The target is a terminase from Gammaproteobacteria, possibly a single domain of it.

Target sequence: MKPEHLALLRNKQWRLNNLYWITDKEGRPVRFKMTPEQSEYFDGIHNRNIILKARQLGFTTEVCIIQLDAAIFESAKCALIAHTLPDAKRLFREKIKYAYERLPDEIKAANPASNDSAGELVFSKGGSVTVSVSFRGGTLRYLHVSEFGKICAKQPEKAREIVTGAFEAV

Starting binder: MEIKKIKSLEEFKKELKKYLKKRGKNSIKVFNLSEIEDPKKALEVLIEENKKEPLDSVIFQFSKKKR

Co-folded model of the target and the binder:
């Protein structure tokens, strides 16, 4: 790999804007690139933060790509929770697996998956993205709770378990 | 949008309600809870307010504190 490309791979913002393929609403492949609003979201991710976003924004794809990137390049352990397990697995398949499978072969070879299933990607250097319907503490770096509002409304005890587990992870 | 460091539960309640009332099409807010005495109570406030003004997604970042 050319030295100039190695330097770019160390830049998280560059990776997020250049490495990942996603699908549009009609299923066609498009390159993921952050909008200005999505870039503000990216800049807001810090230690011990709660990041809230408006319901209609469609940032789900960006969050999924951020988790995949952190798992691969930062050896982060990440979890994805949605209202139901099928919904979480759908997001995982459509956003995370789709992008992972279309990464350059050289990148995949440098950190190959040691587990590649319908609900989990575990990478040889220790990062992972795991689908769950609940969360218990541990070593997670990022927890993405998709549809948090729906969980609070329909399963308030699950919402409390998720939030409690989030703070035990630190 | 700025990261808001929250020092008390009362401050969190006020800032969260302000965000929920004024949020628009592309609003985002980041709360930092490293200085709050009881962050579990702040998260219970988040659950209760979310019943009235549902959130789409929430990200929790669990990195170790920087020196």
């Amino acid at each position: 790999m050319k030295p100039e490309h190695l330097a770019l791979l160390r830049n998280k913002q560059w990776r997020l804007n250049n490495l990942y393929w996603i699908t549009d609403k009609e299923g066609r492949p498009v390159r993921f690139k952050m909008t200005p609003e999505q870039s503000e979201y990216f800049d807001g991710i810090h230690n011990r933060n709660i990041i809230l976003k408006a319901r209609q924004l469609g940032f789900t794809t960006e969050v999924c790509i951020i988790q995949l990137d952190a798992a691969i390049f930062e050896s982060a352990k990440c979890a994805l929770i949605a209202h139901t397990l099928p919904d979480a697995k759908r997001l995982f398949r459509e956003k995370i697996k789709y992008a992972y499978e279309r990464l350059p072969d050289e990148i995949k070879a440098a950190n190959p998956a040691s587990n590649d299933s319908a609900g989990e990607l575990v990478f040889s250097k220790g990062g992972s993205v795991t689908v769950s319907v609940s969360f218990r503490g541990g070593t997670l770096r990022y927890l993405h709770v998709s549809e948090f509002g729906k969980i609070c409304a329909k399963q308030p005890e699950k919402a409390r378990e998720i939030v409690t587990g989030a703070f035990e992870a630190v | 949008m700025e990261i808001k460091k929250i020092k008390s539960l009362e401050e969190f309640k006020k800032e969260l309600k302000k965000y929920l009332k004024k949020r628009g099409k592309n609003s985002i807010k980041v709360f930092n809870l490293s200085e709050i005495e009881d962050p579990k109570k702040a998260l219970e406030v988040l659950i209760e307010e979310n019943k009235k003004e549902p959130l789409d997604s929430v990200i929790f970042q669990f990195s170790k504190k920087k020196r």

All structures and binding effects here come from computation rather than measurement.

## Step 1

Binder F62 lies against target L143, A166 and V170, while binder K65 has no steady partner. Does F62->V + K65->S strengthen binding?

Prediction: No, binding roughly matches the start, which remains the running best. V62 gives up target L143 but makes a backbone hydrogen bond with R141, and S65 bonds to target Y142. The gains may offset the lost ring.

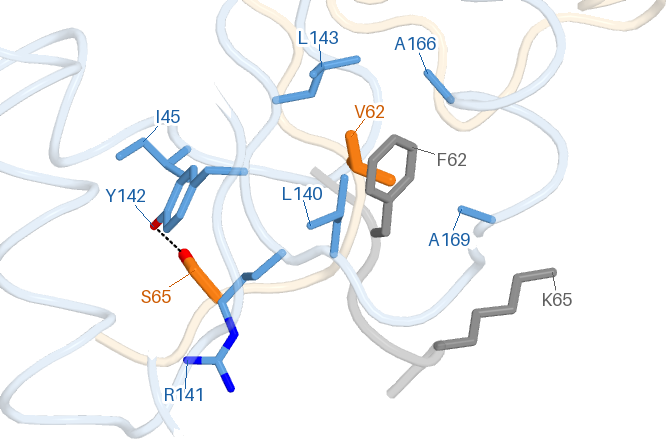
F62->V + K65->S near target R141, Y142 and L143, with old side chains gray, new ones orange and target residues blue. Only one of the repeated predictions is pictured each time, with dashes for its possible hydrogen bonds; the text follows the consensus of the predictions, so the two can differ.

## Step 2

Binder Q61, in strand 3, pairs its backbone with target N49. Any binding penalty from Q61->Y?

Prediction: None; it's a bonus, and Y61 is carried forward. The pairing survives, and the ring adds contact with target I45, V63, Y142, L143 and H144, probably filling a largely nonpolar patch.

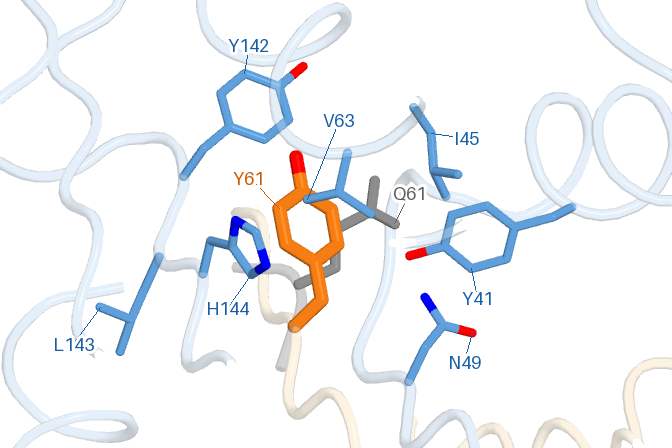
Q61->Y near target I45, V63 and Y142, with the old binder laid onto the new pose.

## Step 3

Binder K40 rests on target F167, D56 grazes target K53, and S63 touches target Y142. Does K40->T + D56->K + S63->K affect binding?

Prediction: It doesn't appear to, so the running best stands. T40 meets target V163, K56 meets R55, and K63 only brushes R141. These positions seem fairly tolerant.

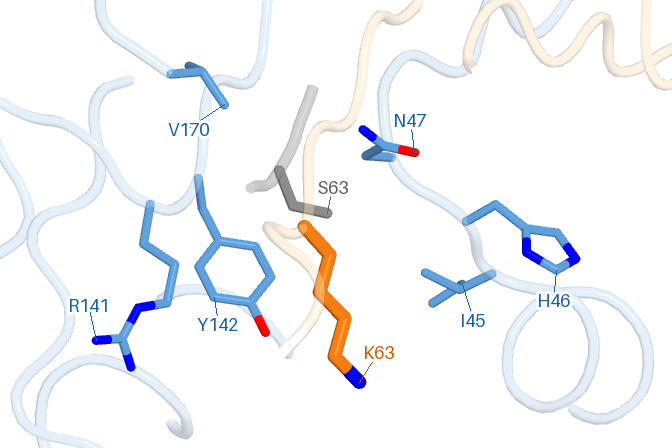
S63->K near target R141 and Y142.

## Step 4

Binder F12, in helix 1, contacts target I50, and loop residue S63 contacts target Y142. Does F12->L + S63->F bring stronger binding?

Prediction: No, binding weakens, and both are dropped. F63 adds target I45 and H46, but L12 loses I50. Leucine may be too short, though either mutation could be responsible.

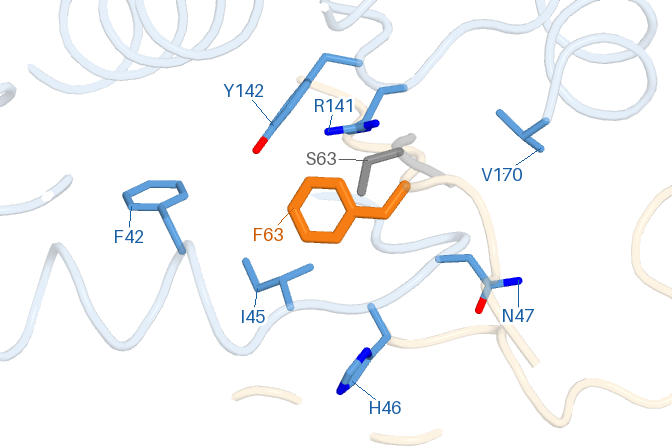
S63->F near target I45, H46 and Y142.

## Step 5

Binder I28 touches target I51, K53 and F59, and N32 hydrogen-bonds to target N49. Binder L33 pairs with target R48 and leans on I50. Any penalty from I28->D + N32->D + L33->I?

Prediction: None; binding improves, giving a new running best. D28 bonds to the backbone of target A54, and D32 bonds to H46. I33 adds packing against target R48, while binder S34 gains bonds to the N47 and R48 backbone. A better-seated loop may explain the gain, but no single mutation can yet be credited.

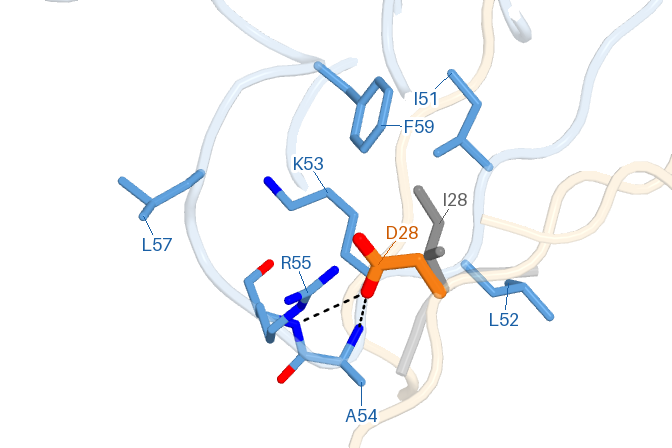
I28->D near target K53, A54 and F59.

## Step 6

In helix 2, binder N50 touches target G149 and C152, and K51 sits on target P156, near the like charge of R160. Does N50->S + K51->E change binding?

Prediction: Apparently not, and neither is kept. S50 retains only target C152. E51 forms a salt bridge with target R160, but binder E48 loses its own, so one bridge probably just replaces another.

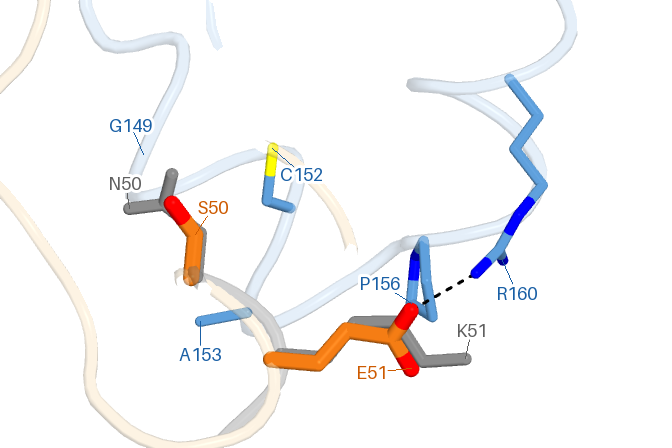
N50->S + K51->E near target C152, P156 and R160.

## Step 7

Binder F12 contacts target I50, and binder I47 nestles among target F148, C152, A159 and R160. Is binding stronger with F12->L + I47->L?

Prediction: No, it is far weaker, and the pair is discarded. The binder can no longer be placed reliably, so its contacts are unknown. Leucine's different branching may misfit at 47, but F12->L, also present in step 4, may share the blame.

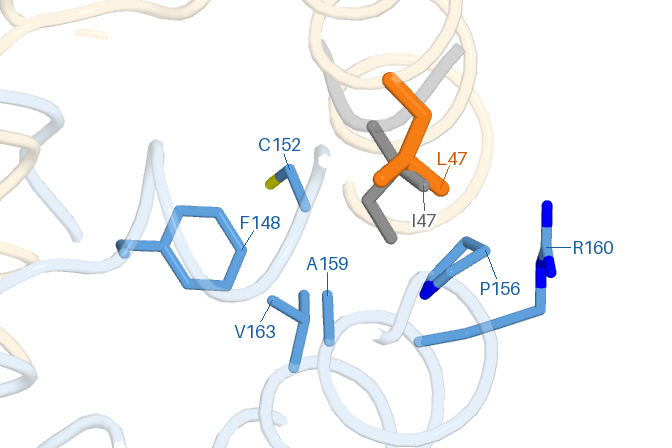
I47->L near target F148, C152, A159 and R160.

## Step 8

Binder D28 engages target K53 and A54, and D32 engages target H46. Binder Y61 now only skims target residues such as N49 and Y142. Any cost to D28->I + D32->N + Y61->Q?

Prediction: None, and no bonus either; the running best stays. I28 regains target I51 and F59, N32 regains N49, and Q61 reaches Y41 and V63. This variant is the start with only L33->I, yet it keeps pace, suggesting that I33 is valuable in itself.

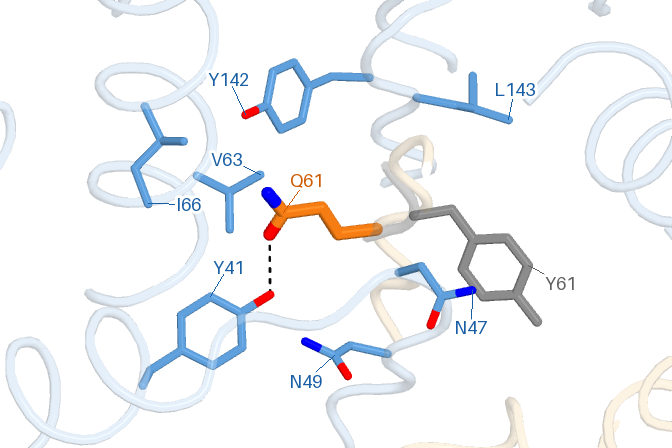
Y61->Q near target Y41, N49 and V63.

## Step 9

Binder S63, just past strand 3, lightly touches target N47, R141 and V170. Does S63->P affect binding?

Prediction: It seems to: binding weakens sharply, and serine stays. P63 meets target H46 and N47, but binder M1 and F12 lose contact with target F59 and I50. Proline's rigid backbone, with no amide hydrogen, may distort the end of the strand.

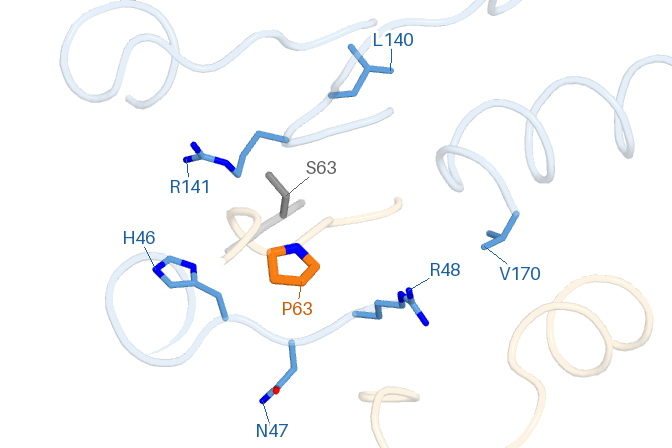
S63->P near target H46, N47 and R141.

## Step 10

Binder I33 pairs its backbone with target R48 and packs against R48 and I50. Does I33->Q tighten binding?

Prediction: No, binding is much weaker, with no dependable pose, so I33 remains. Polar glutamine probably cannot replace a branched hydrophobic side chain against target I50.

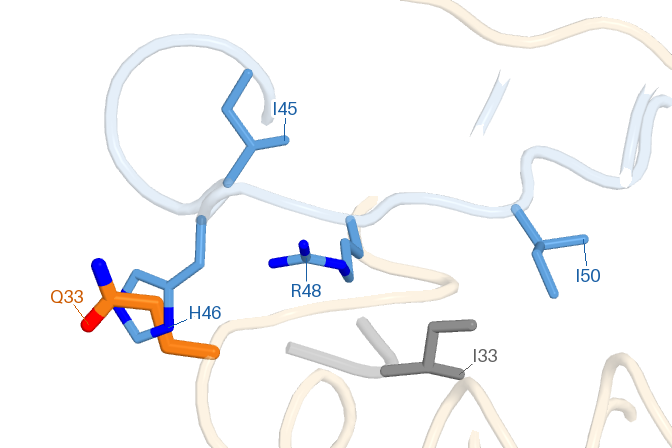
I33->Q near target R48 and I50, with the variant laid onto the earlier design's pose.

## Step 11

Binder F31 pairs with target I50 and covers L52. Binder D32 bonds to target H46, and V58 grazes target I51 and V145. Any penalty from F31->V + D32->I + V58->Q?

Prediction: Yes, a penalty, and all are dropped. I32 takes over F31's contacts, V31 moves to target I51 and F59, and Q58 stays marginal. Binder K29 loses its pairing with target L52, so strand 2 seems to slip by one residue.

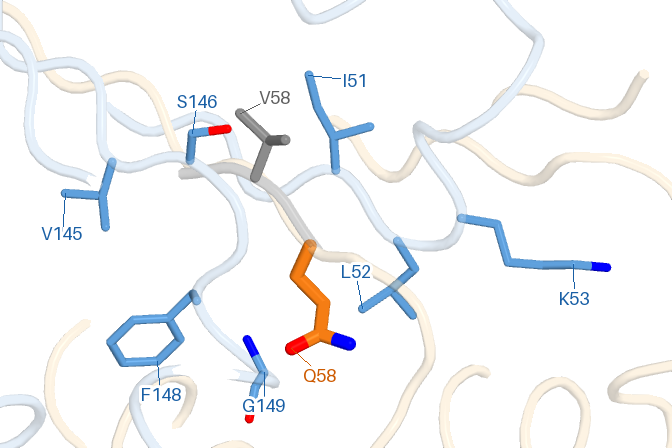
V58->Q near target I51, V145 and S146.

## Step 12

Binder N26 brushes target A54, and F60, in strand 3, has only slight contact with target N49 and L143. Does N26->K + F60->H alter binding?

Prediction: It seems to: binding improves, and both join the running best. K26 remains peripheral. H60 hydrogen-bonds to target Y41, packs against V63 and I66, and pairs with N49. A ring that both packs and bonds plausibly suits this site, although its effect is not isolated.

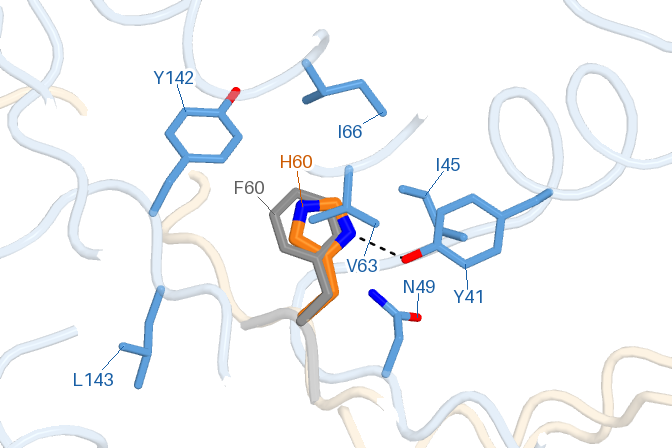
F60->H near target Y41, N49, V63 and I66.

## Step 13

Binder I3 lies on target E40 and G44, and D32 bonds to target H46. Does I3->Y + D32->N give stronger binding?

Prediction: No, binding weakens, and neither is kept. Y3 bonds to target G44 but leaves E40, while N32 bonds to R48 and N49 instead of H46. Step 8 tolerated N32, so the bulky tyrosine may be the larger problem.

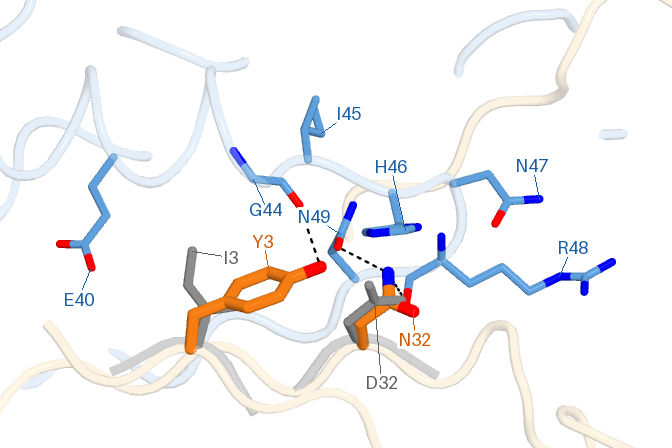
I3->Y + D32->N near target E40, G44, H46 and N49.

## Step 14

Binder L16 and S27 graze target L52, and binder L55 packs against it. Any binding penalty from L16->D + S27->K + L55->Q?

Prediction: Yes, a large one, so the running best holds. D16 and K27 hardly reach the target, and Q55 leaves target L52. Making two leucines polar probably strips hydrophobic cover from L52 and may loosen the binder's core.

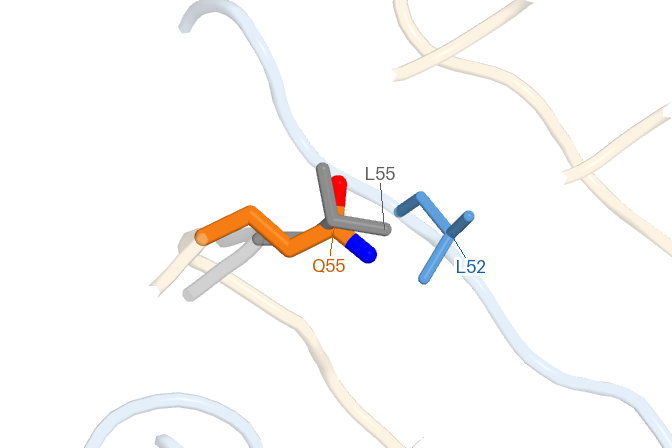
L55->Q near target L52.

## Step 15

Binder S27 skims target L52 and A54, and K29 pairs its backbone with L52. Does S27->P + K29->V influence binding?

Prediction: It seems to: binding improves, and both are carried forward. V29 keeps the pairing and P27 still only skims, so their contacts explain little. Valine favors strands and proline stiffens loops, which may preorganize this segment.

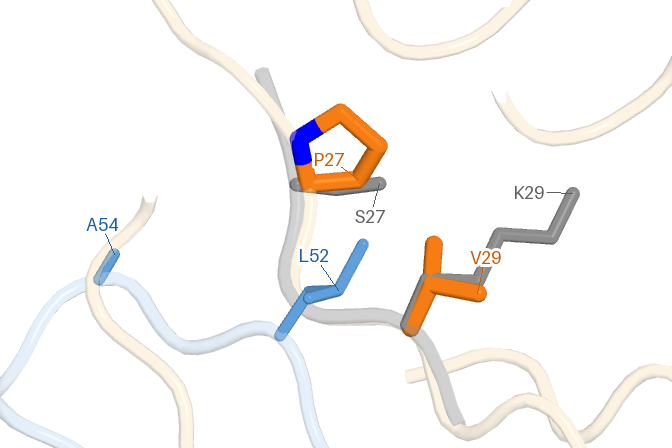
S27->P + K29->V near target L52 and A54.

## Step 16

In the binder's tail, K64 touches target N47, and K66 brushes target E74 and R141. Does K64->Y + K66->E strengthen binding?

Prediction: No, binding matches the running best, which stays. Y64 keeps target N47, and E66 has no steady partner. These side chains probably contribute little.

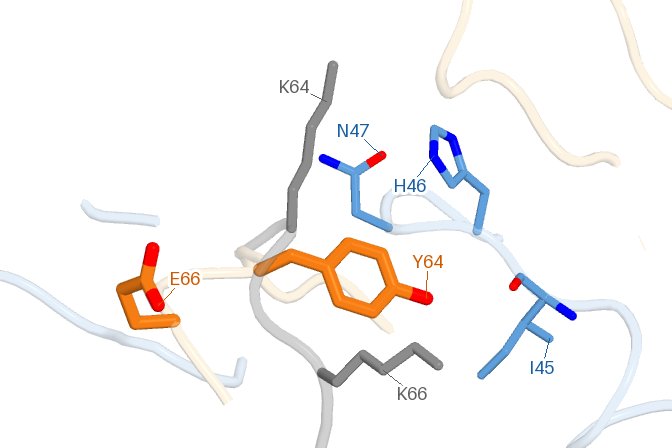
K64->Y + K66->E near target H46 and N47.

## Step 17

Binder I6 has no lasting target contact, and N50 touches target G149 and C152. Any penalty from I6->P + N50->S?

Prediction: None, and no bonus either, so neither is adopted. P6 stays off the interface and S50 keeps only target C152. As in step 6, the G149 contact looks dispensable.

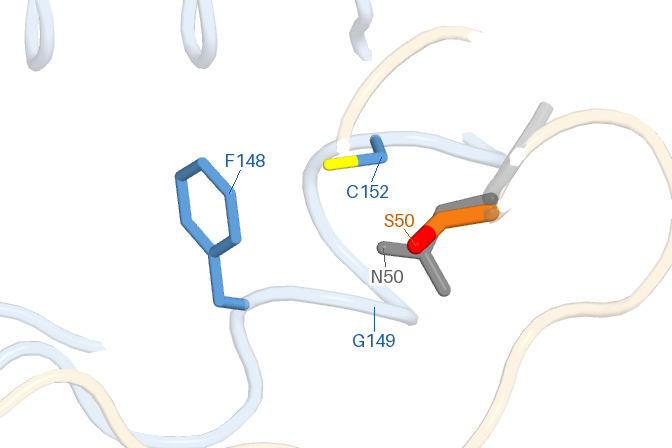
N50->S near target G149 and C152.

## Step 18

Binder V29 pairs with target L52, and D32 touches target H46. Binder S34 touches H46 too and hydrogen-bonds to target N47 and R48. Does V29->L + D32->N + S34->P affect binding?

Prediction: It seems to: binding weakens greatly, and all are dropped. L29 adds packing on target L52 and N32 bonds to N49, but P34 loses serine's bonds and binder I33 leaves target I50. Proline may unseat this loop, though it is not tested alone.

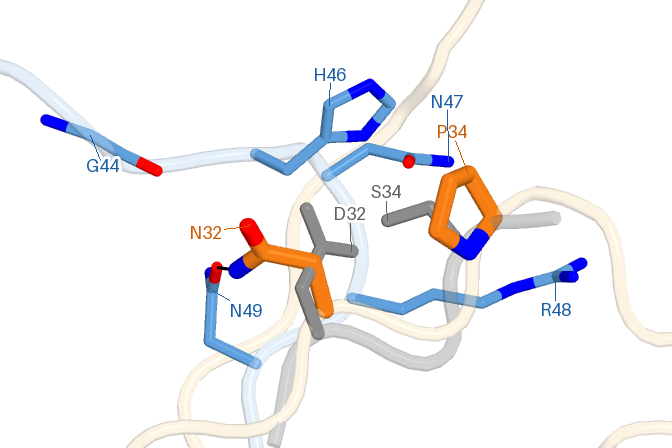
D32->N + S34->P near target H46, N47 and R48.

## What this target wants

The overall best comes from step 15 and is predicted to bind far better than the start. It carries S27->P + I28->D + K29->V + N32->D + L33->I + N26->K + F60->H + Q61->Y.

Final binder: MEIKKIKSLEEFKKELKKYLKKRGKKPDVVFDISEIEDPKKALEVLIEENKKEPLDSVIHYFSKKKR

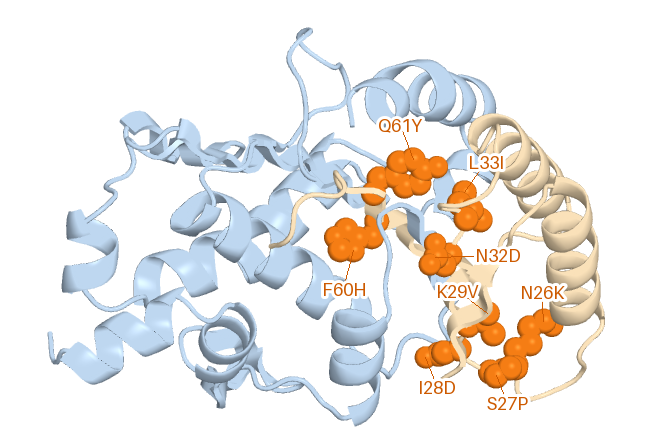
The final complex, with the target pale blue, the binder pale orange and side chains that differ from the start as orange spheres.

The predictions favor backbone pairing along target R48 to L52 through binder positions 29, 31 and 33, with strand 3 pairing to target N49, I51, L143 and V145. They favor hydrophobic side chains around target I50 and L52, most clearly isoleucine at binder 33, accompanied by F12, F31 and L55. Binder L43, L46 and I47 add hydrophobic cover over target F148, C152, V163 and F167.

The favored designs also place a hydrogen-bonding ring at binder 60 against target Y41 and V63, and a small polar residue at 34 beside target N47. Binder positions 50, 64 and 66 appear flexible in what they accept.

The predictions argue against glutamine at binder 33 and proline at 63. With less certainty, since these come in combination, they disfavor polar residues at 16 and 55, leucine at 12 or 47, proline at 34, and changes that shift the pairing of strand 2.